# Pairing a Minibinder with the Edge of a β-Sheet

An exposed β-strand offers backbone hydrogen bonds to almost any strand that lines up with it, so recognition falls to the side chains, which must fit a patchwork of charged and greasy groups. Here that strand belongs to a dihydroneopterin aldolase/epimerase domain-containing protein from Bacteria candidate phyla.

Target: MFRVILSKITLRLYIGILKEEKVNKNTIVISIEYNEKRKYIVDYSSVYALVLKTAHSKKWLLLEDMAESIYKEIIKSNKQIMNLMVSVKKINPVKMKKCKDVEVIYDNK

Starting binder: GSEPRVTIRFSGDLSKEDVVRAFYRQAGAADLLDVPLDEETVEEVMALLSSGESLTTEEFRERARAVIARVRARQ

Here is the predicted structure of the unmutated complex.
Amino acid sequence: MFRVILSKITLRLYIGILKEEKVNKNTIVISIEYNEKRKYIVDYSSVYALVLKTAHSKKWLLLEDMAESIYKEIIKSNKQIMNLMVSVKKINPVKMKKCKDVEVIYDNK
Amino acid sequence: GSEPRVTIRFSGDLSKEDVVRAFYRQAGAADLLDVPLDEETVEEVMALLSSGESLTTEEFRERARAVIARVRARQ
């Protein structure tokens, strides 16, 4: 059993409910972790492509909705993946100067 | 595990009050930013964020809306 980590996939996206967020992009950092068996290798470049496609599929309002959608798209296309974790961070969120990031983790606990 | 769970974290140099105000901004309750925070409100929000690992996304949103509605009703 191997654990694959795609860490710090960094995007500039329109995401959020604030007026400033509708006209200014946020820096979003996405990390993906999953387990795979040696004989059922998932092509991690296809997982990466799914992350990009899903993150750009619409203008998301809530980080948890984007994280959930990314999780579901990965599982739908890769049913052999086990213990999937999706992390989505919004870096330096608008109007929260003391806050370095907001992170949403969507996983199967 | 049969169903995924959501966890939300705020990181930085944040007091509990800062976390509550960040929660308001994230949840679309910016109208509450100028309302003085009471201890009950701070505890409700901190409890919700602490329980996020046990909640589905829909459960989290429903509880978040309920917390905001209760705060608004106290105004």

The binder's strand runs alongside target residues Lys100 to Asp107, with helices nearby. All structures and binding effects here are computed estimates that experiments would have to confirm.

Each variant is compared with the parent, the best design so far. Mutations are always in the binder, and the residues they contact belong to the target.

## The helical contacts

Problem: Asp18, in helix 1, only grazes Lys98. Is Asp18→Glu predicted to help or harm binding?

Solution: Neither, really, so the parent stays. Glu18 forms a salt bridge with Lys98, but binder Ser11 loses a hydrogen bond to Asp101 and binder Thr57 leaves Glu64, perhaps cancelling the gain.

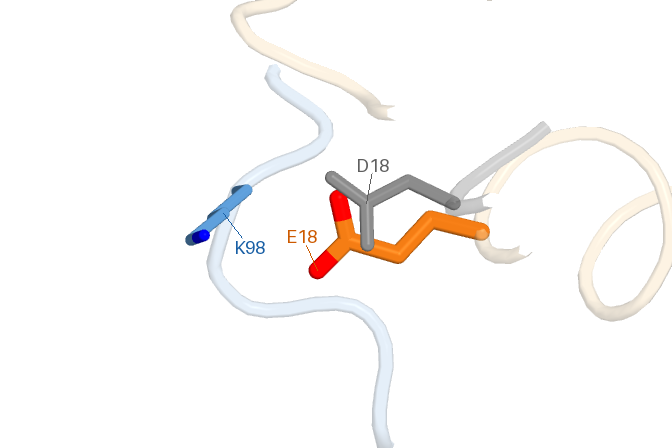
Asp18→Glu beside Lys98, with the old side chain gray, the new one orange and target residues blue. These views use one predicted model apiece and draw its polar contacts as dashes; the discussion ignores those that don't recur across predictions.

Problem: Thr57, in helix 3, rests against Glu64. What happens to predicted binding with Thr57→Ala?

Solution: It improves, and this variant becomes the parent. Ala57 and binder Val6 now lie against Tyr106. Despite some contacts lost elsewhere, the smaller side chain may let the helix settle closer to that ring.

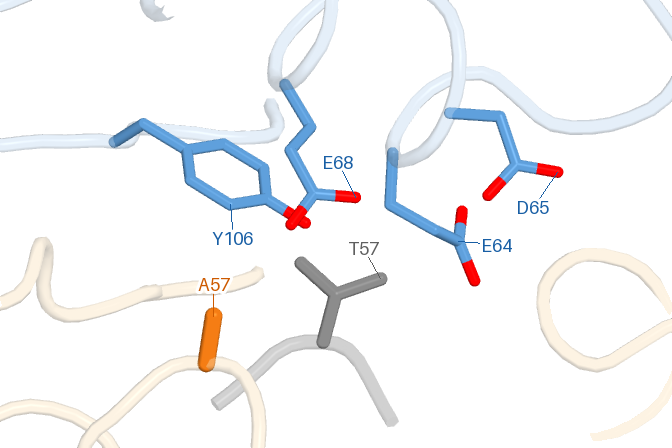
Thr57→Ala with Glu64, Asp65, Glu68 and Tyr106.

Problem: Arg61, in helix 3, forms a salt bridge with Glu68 and hydrogen-bonds to Tyr106. Arg61→Lys: keep or toss?

Solution: Either; predicted binding is about the same, and the parent stays. Lysine gives up the hydrogen bond but holds the salt bridge, suggesting that charge matters more here.

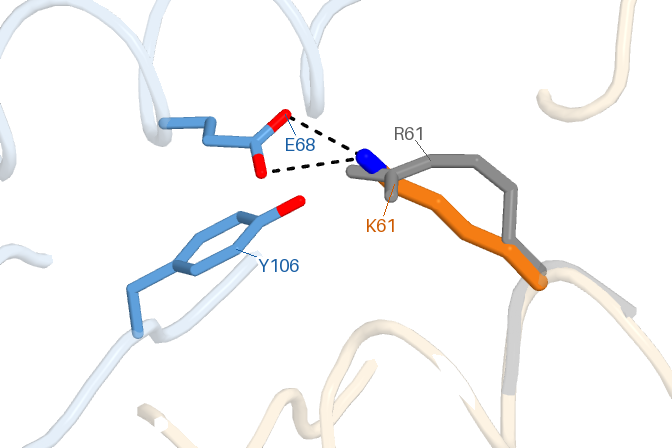
Arg61→Lys with Glu68 and Tyr106.

## The paired strand and its surroundings

Problem: Arg9, on the strand, binds Glu103 through both backbone pairing and a salt bridge. Does Arg9→Trp help or harm?

Solution: It harms predicted binding and is discarded. The backbone still pairs, but uncharged tryptophan cannot form the salt bridge, the likely reason for the loss.

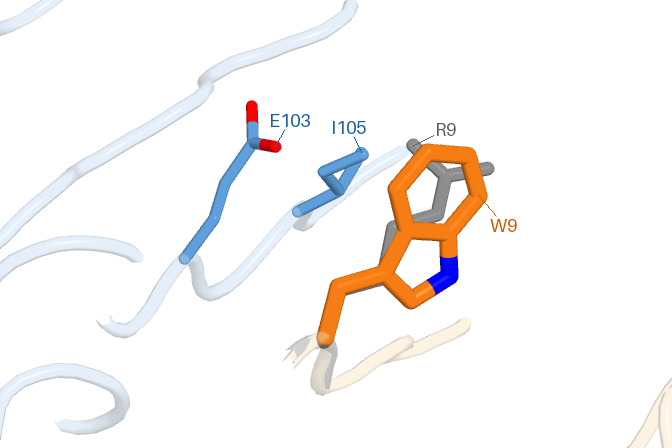
Arg9→Trp with Glu103 and Ile105.

Problem: Strand residue Phe10 lies against Val102, and loop residue Ala30 against Ile17. What happens with Phe10→Ser and Ala30→Ser?

Solution: Predicted binding deteriorates sharply, with no reliable placement of the binder, and the parent stays. Both mutations make a nonpolar contact polar. Losing the large ring is a plausible cause, but neither is tested alone.

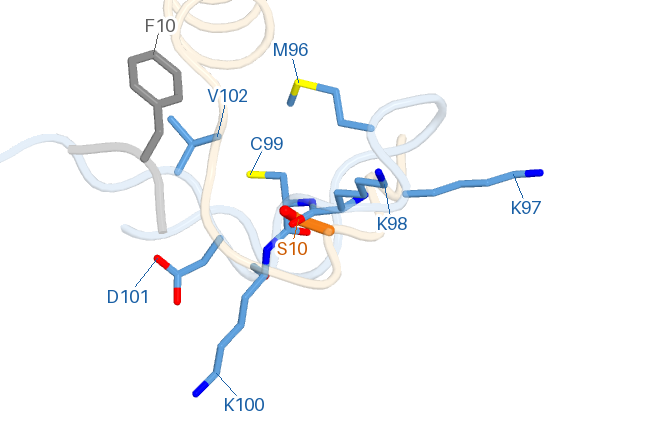
Phe10→Ser, overlaid on the parent's pose, with Met96 through Val102.

Problem: Strand residue Arg5 pairs with the Asp107 backbone and hydrogen-bonds to the Lys109 backbone. Gln26, in helix 1, brushes Leu62, Leu63, Glu64 and Val102. Arg5→Gln with Gln26→Glu: keep or toss?

Solution: Toss; predicted binding worsens. Gln5 retains the pairing but loses Lys109. Glu26 bridges to Lys90 and contacts Leu63 and Val102, though it sits near negatively charged Glu64. Binder Arg25 loses Ile17 and Glu21. This variant alone cannot assign the blame.

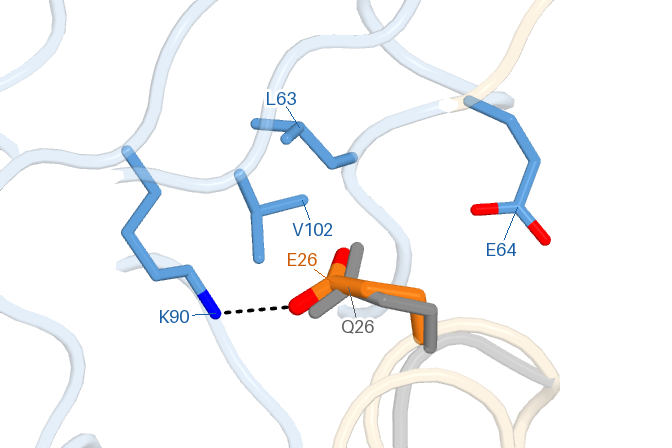
Gln26→Glu with Leu63, Glu64, Lys90 and Val102.

Problem: Gln26 only skims the patch around Leu63 and Val102. Does Gln26→Glu by itself help or harm?

Solution: It helps predicted binding and enters the parent. Glu26 makes the same contacts as before, and its bridge to Lys90 apparently outweighs repulsion from Glu64. The comparison implicates Arg5→Gln in the previous loss.

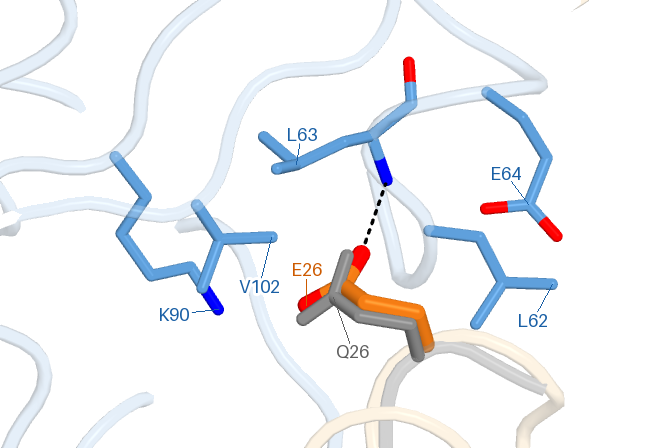
Gln26→Glu with Leu62, Leu63, Glu64, Lys90 and Val102.

Problem: In this parent, Arg5 bridges to Asp107 and touches Lys109, while Arg9 bridges to Glu103 and touches Ile105. What happens with Arg5→Gln and Arg9→Asn?

Solution: Predicted binding falls steeply, so the parent stays. Backbone pairing survives and Asn9 hydrogen-bonds to Glu103, but both salt bridges vanish. Neutral amides seem poor substitutes opposite these acids.

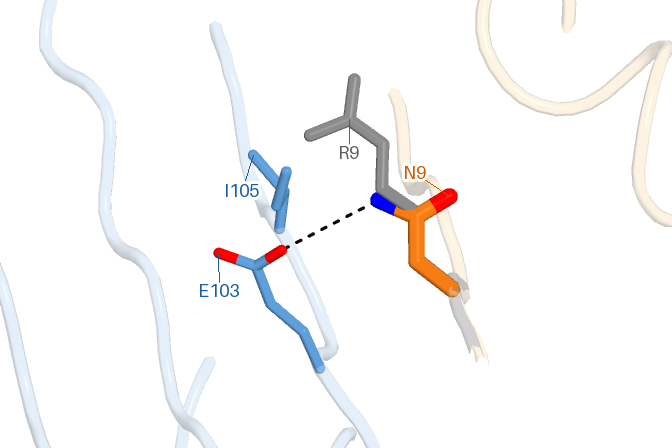
Arg9→Asn with Glu103 and Ile105.

Problem: Arg5 engages Asp107 and Lys109, while Gly12, at the strand's other end, barely reaches Lys98 and Lys100. Arg5→Leu with Gly12→Leu: keep or toss?

Solution: Toss; predicted binding is much worse, and no dependable complex emerges. Leu5 removes a charge, and Leu12 may crowd a spot that needs glycine's flexibility. Their shares are unknown.

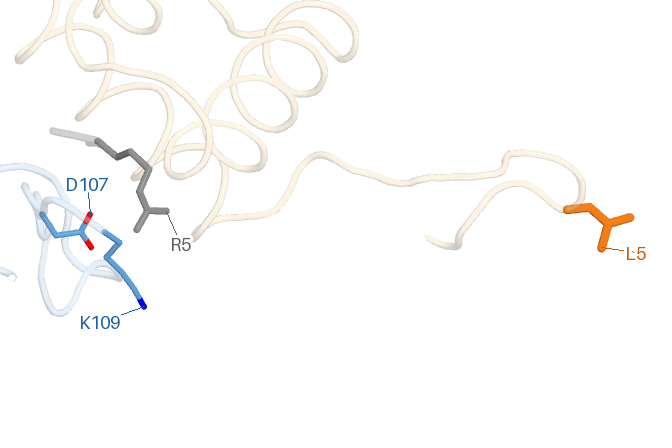
Arg5→Leu, overlaid on the parent's pose, with Asp107 and Lys109.

## The margins of the interface

Problem: Asp18 lightly touches Met96 and Lys98, and Glu53, in helix 2, has no lasting target contact. Do Asp18→Glu and Glu53→Pro help or harm?

Solution: They help predicted binding, and both are carried forward. The longer Glu18 bridges to Lys98, while Pro53 makes no steady contact. Asp18→Glu alone was neutral in an earlier parent, so the bridge cannot simply take the credit.

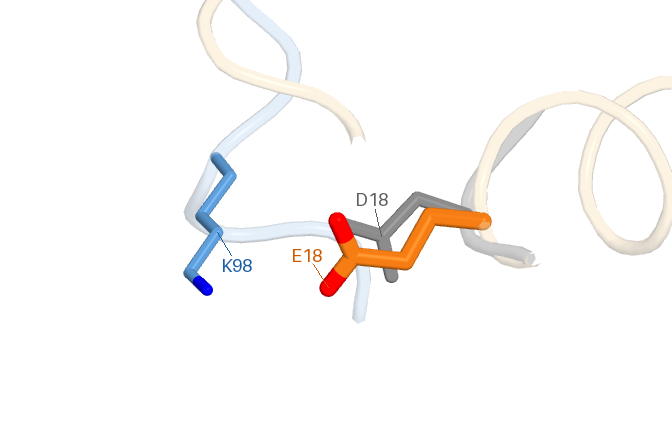
Asp18→Glu with Lys98.

Problem: Pro4, in the opening loop, sits against Tyr71 and Tyr106, and Ala57 also meets Tyr106. What happens with Pro4→Phe and Ala57→Phe?

Solution: Predicted binding deteriorates greatly, leaving the binder's position uncertain, and the pair is dropped. The added rings may overfill the space around the tyrosines, though either could be responsible.

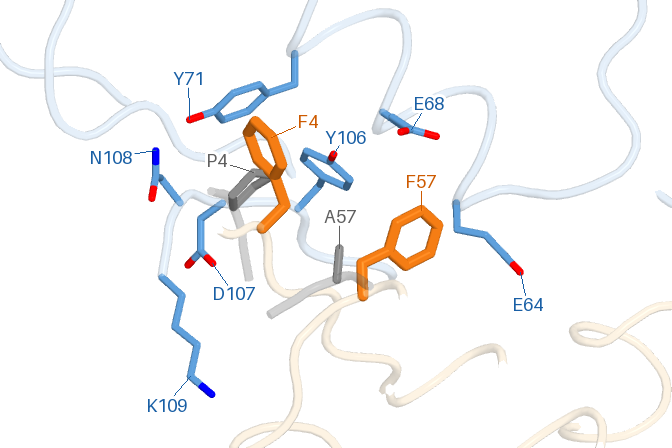
Pro4→Phe and Ala57→Phe with Glu64, Glu68, Tyr71 and Tyr106 through Lys109.

Problem: Ser2, near the binder's N-terminus, grazes Tyr71 and Asn108. Ser2→Glu: keep or toss?

Solution: Either; predicted binding hardly moves, and the parent stays. Glu2 merely brushes Asn108, so its charge probably faces solvent.

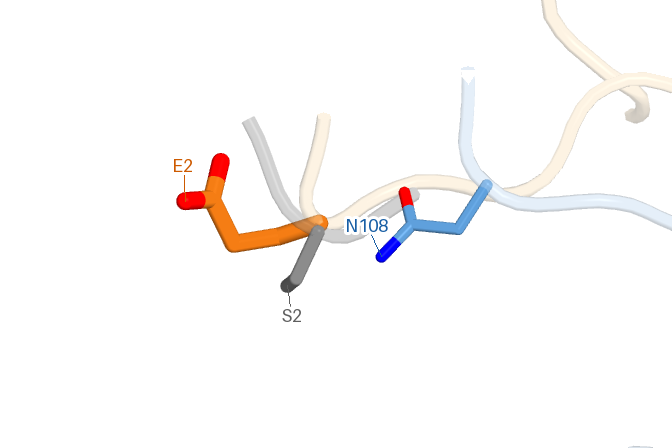
Ser2→Glu with Asn108.

Problem: Arg5 hydrogen-bonds to the backbones of Asp107 and Lys109, and Ala27, in helix 1, just reaches Leu62. Do Arg5→Phe and Ala27→Phe help or harm?

Solution: They harm predicted binding severely and are discarded. Phe5 loses the bond to Lys109, Phe27 presses against Glu64, and binder Arg25 releases Glu21 and Val94. Added bulk may shift helix 1, but losing Arg5 could also contribute.

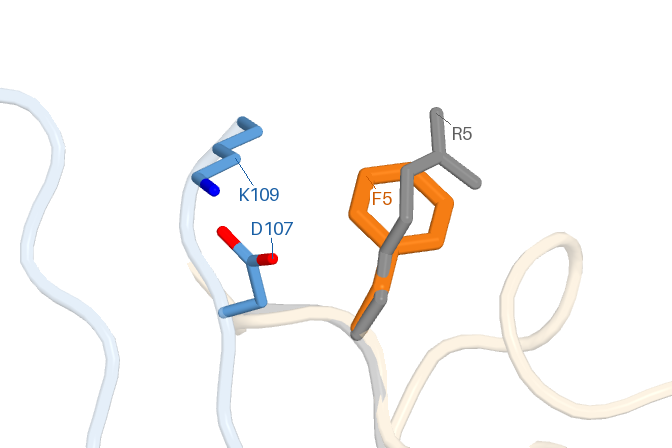
Arg5→Phe with Asp107 and Lys109.

Problem: Strand residue Ser11 pairs with the backbone of Lys100 and Asp101. Tyr24, in helix 1, has no consistent target contact. What happens with Ser11→Arg and Tyr24→Phe?

Solution: Predicted binding improves, giving a new parent. Arg11 keeps the pairing and lies against Asp101, plausibly suiting that acid even without a modelled salt bridge. Phe24 makes no steady contact but might act through the binder's fold, so the credit stays undivided.

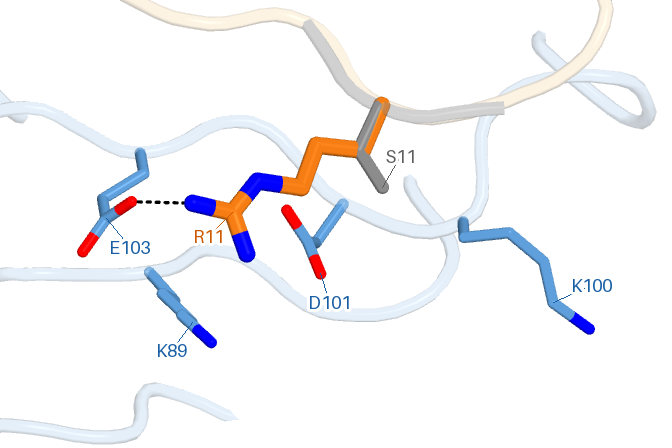
Ser11→Arg with Lys89, Lys100, Asp101 and Glu103.

## The strand and its flanking helices

Problem: Val6, on the strand, rests on Tyr106. Val6→Ile: keep or toss?

Solution: Either; predicted binding stays level, and valine remains. Isoleucine, similarly branched and nonpolar, preserves the contact, although binder Arg61 loses its hydrogen bond to Tyr106.

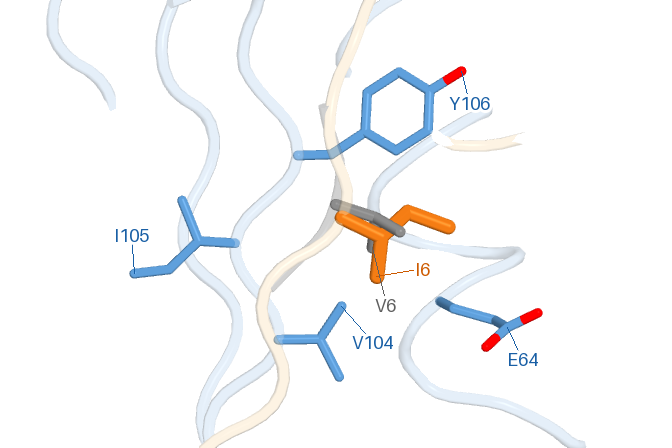
Val6→Ile with Glu64, Val104, Ile105 and Tyr106.

Problem: Terminal Gly1 brushes Asn108, and Val6 contacts Tyr106. Do Gly1→Ser and Val6→Trp help or harm?

Solution: They harm predicted binding and are dropped. Ser1 still only brushes Asn108, while Trp6 spreads across Glu64, Val104 and Tyr106. Binder Arg61 again loses Tyr106, but that was tolerated with isoleucine. Crowding by tryptophan is a likelier, though unisolated, explanation.

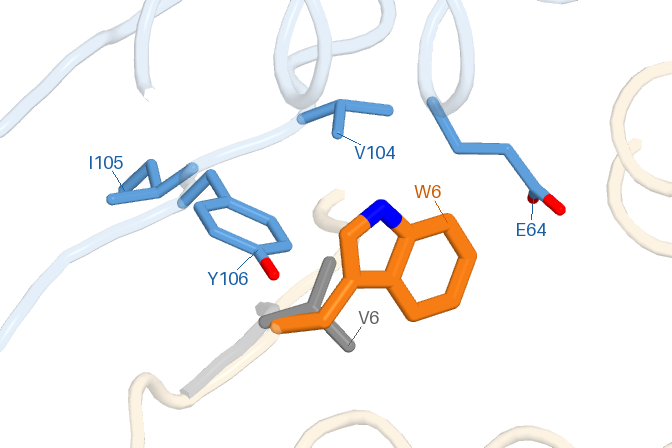
Val6→Trp with Glu64, Val104, Ile105 and Tyr106.

Problem: Arg5 pairs with the Asp107 backbone. Arg61 now bridges to Glu64 and Glu68 and hydrogen-bonds to Tyr106. What happens with Arg5→Lys and Arg61→Ala?

Solution: Predicted binding deteriorates, and the parent stays. Lys5 keeps the pairing, but Ala61 loses steady contact with the target. Leaving those glutamates unpartnered probably costs something, and Lys5 may too.

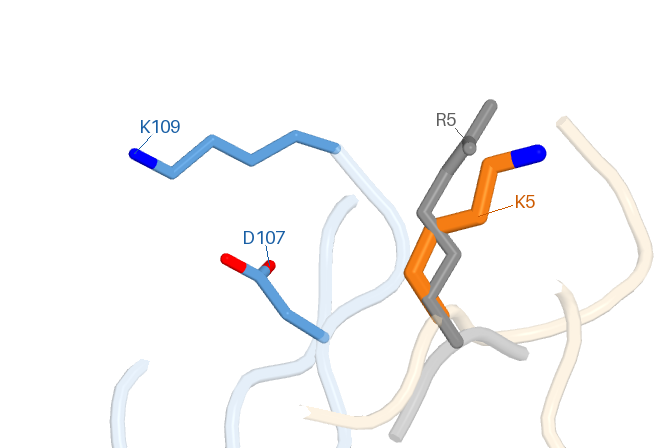
Arg5→Lys with Asp107 and Lys109.

Problem: Glu26 bridges to Lys90 and touches Val102, with Glu21 close by. Ala30 grazes Ile17. Glu26→Arg with Ala30→His: keep or toss?

Solution: Toss; predicted binding worsens greatly. Arg26 bridges to Glu64 instead, His30 still only grazes Ile17, and binder Arg25 loses Ile17, Leu18 and Glu21. The new bridge apparently cannot repay the disruption along helix 1, whichever mutation causes it.

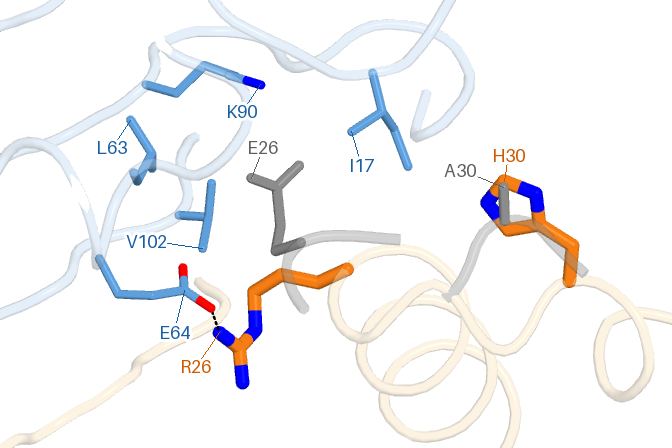
Glu26→Arg and Ala30→His with Ile17, Leu63, Glu64, Lys90 and Val102.

Problem: Strand residue Thr7 pairs with the Ile105 backbone, and Glu26 engages Lys90 and Val102. Do Thr7→Met and Glu26→Gln help or harm?

Solution: They harm predicted binding and are discarded. Met7 adds side-chain contact with Ile105, but Gln26 loses the salt bridge and only skims the surface. That fits the earlier gain from Gln26→Glu, although Met7 is not tested alone.

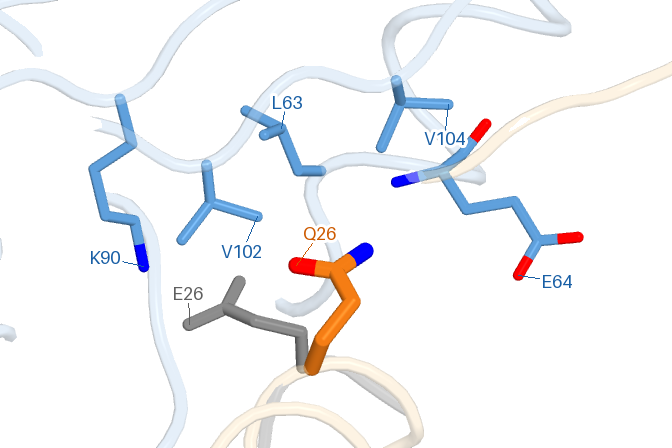
Glu26→Gln with Leu63, Glu64, Lys90, Val102 and Val104.

## The interface as a whole

The best design carries Ser11→Arg, Asp18→Glu, Tyr24→Phe, Gln26→Glu, Glu53→Pro and Thr57→Ala. It is predicted to bind far better than the starting binder, with a confidently modelled interface.

Final binder: GSEPRVTIRFRGDLSKEEVVRAFFREAGAADLLDVPLDEETVEEVMALLSSGPSLTAEEFRERARAVIARVRARQ

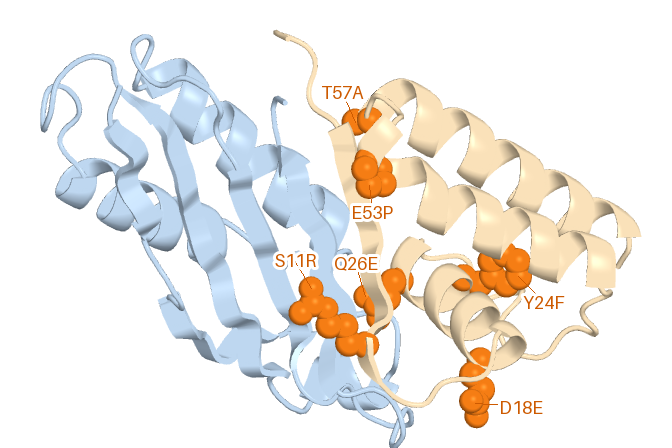
The final complex, with the target pale blue, the binder pale orange and side chains that differ from the start as orange spheres.

The predictions favor a strand whose backbone pairs with the target through binder positions 5, 7, 9 and 11. Arginine suits positions 5 and 9, opposite Asp107 and Glu103, and appears compatible with Asp101 at 11. Between them, nonpolar binder residues Val6, Ile8 and Phe10 cover Tyr106, Val104 and Val102.

On the helices, the predictions favor glutamate at binder position 26 for Lys90, a positive residue at 61 for Glu68, and small alanine at 57. Binder Arg25 adds contacts around Ile17 and Glu21, while the value of binder Glu18's bridge to Lys98 is less certain.

They argue against removing the strand's positive charges or Phe10, neutralizing or reversing the charge at 26, and adding bulky rings near the target's tyrosines. Most of these warnings rest on paired mutations, so they apply more firmly to the combinations than to any single residue.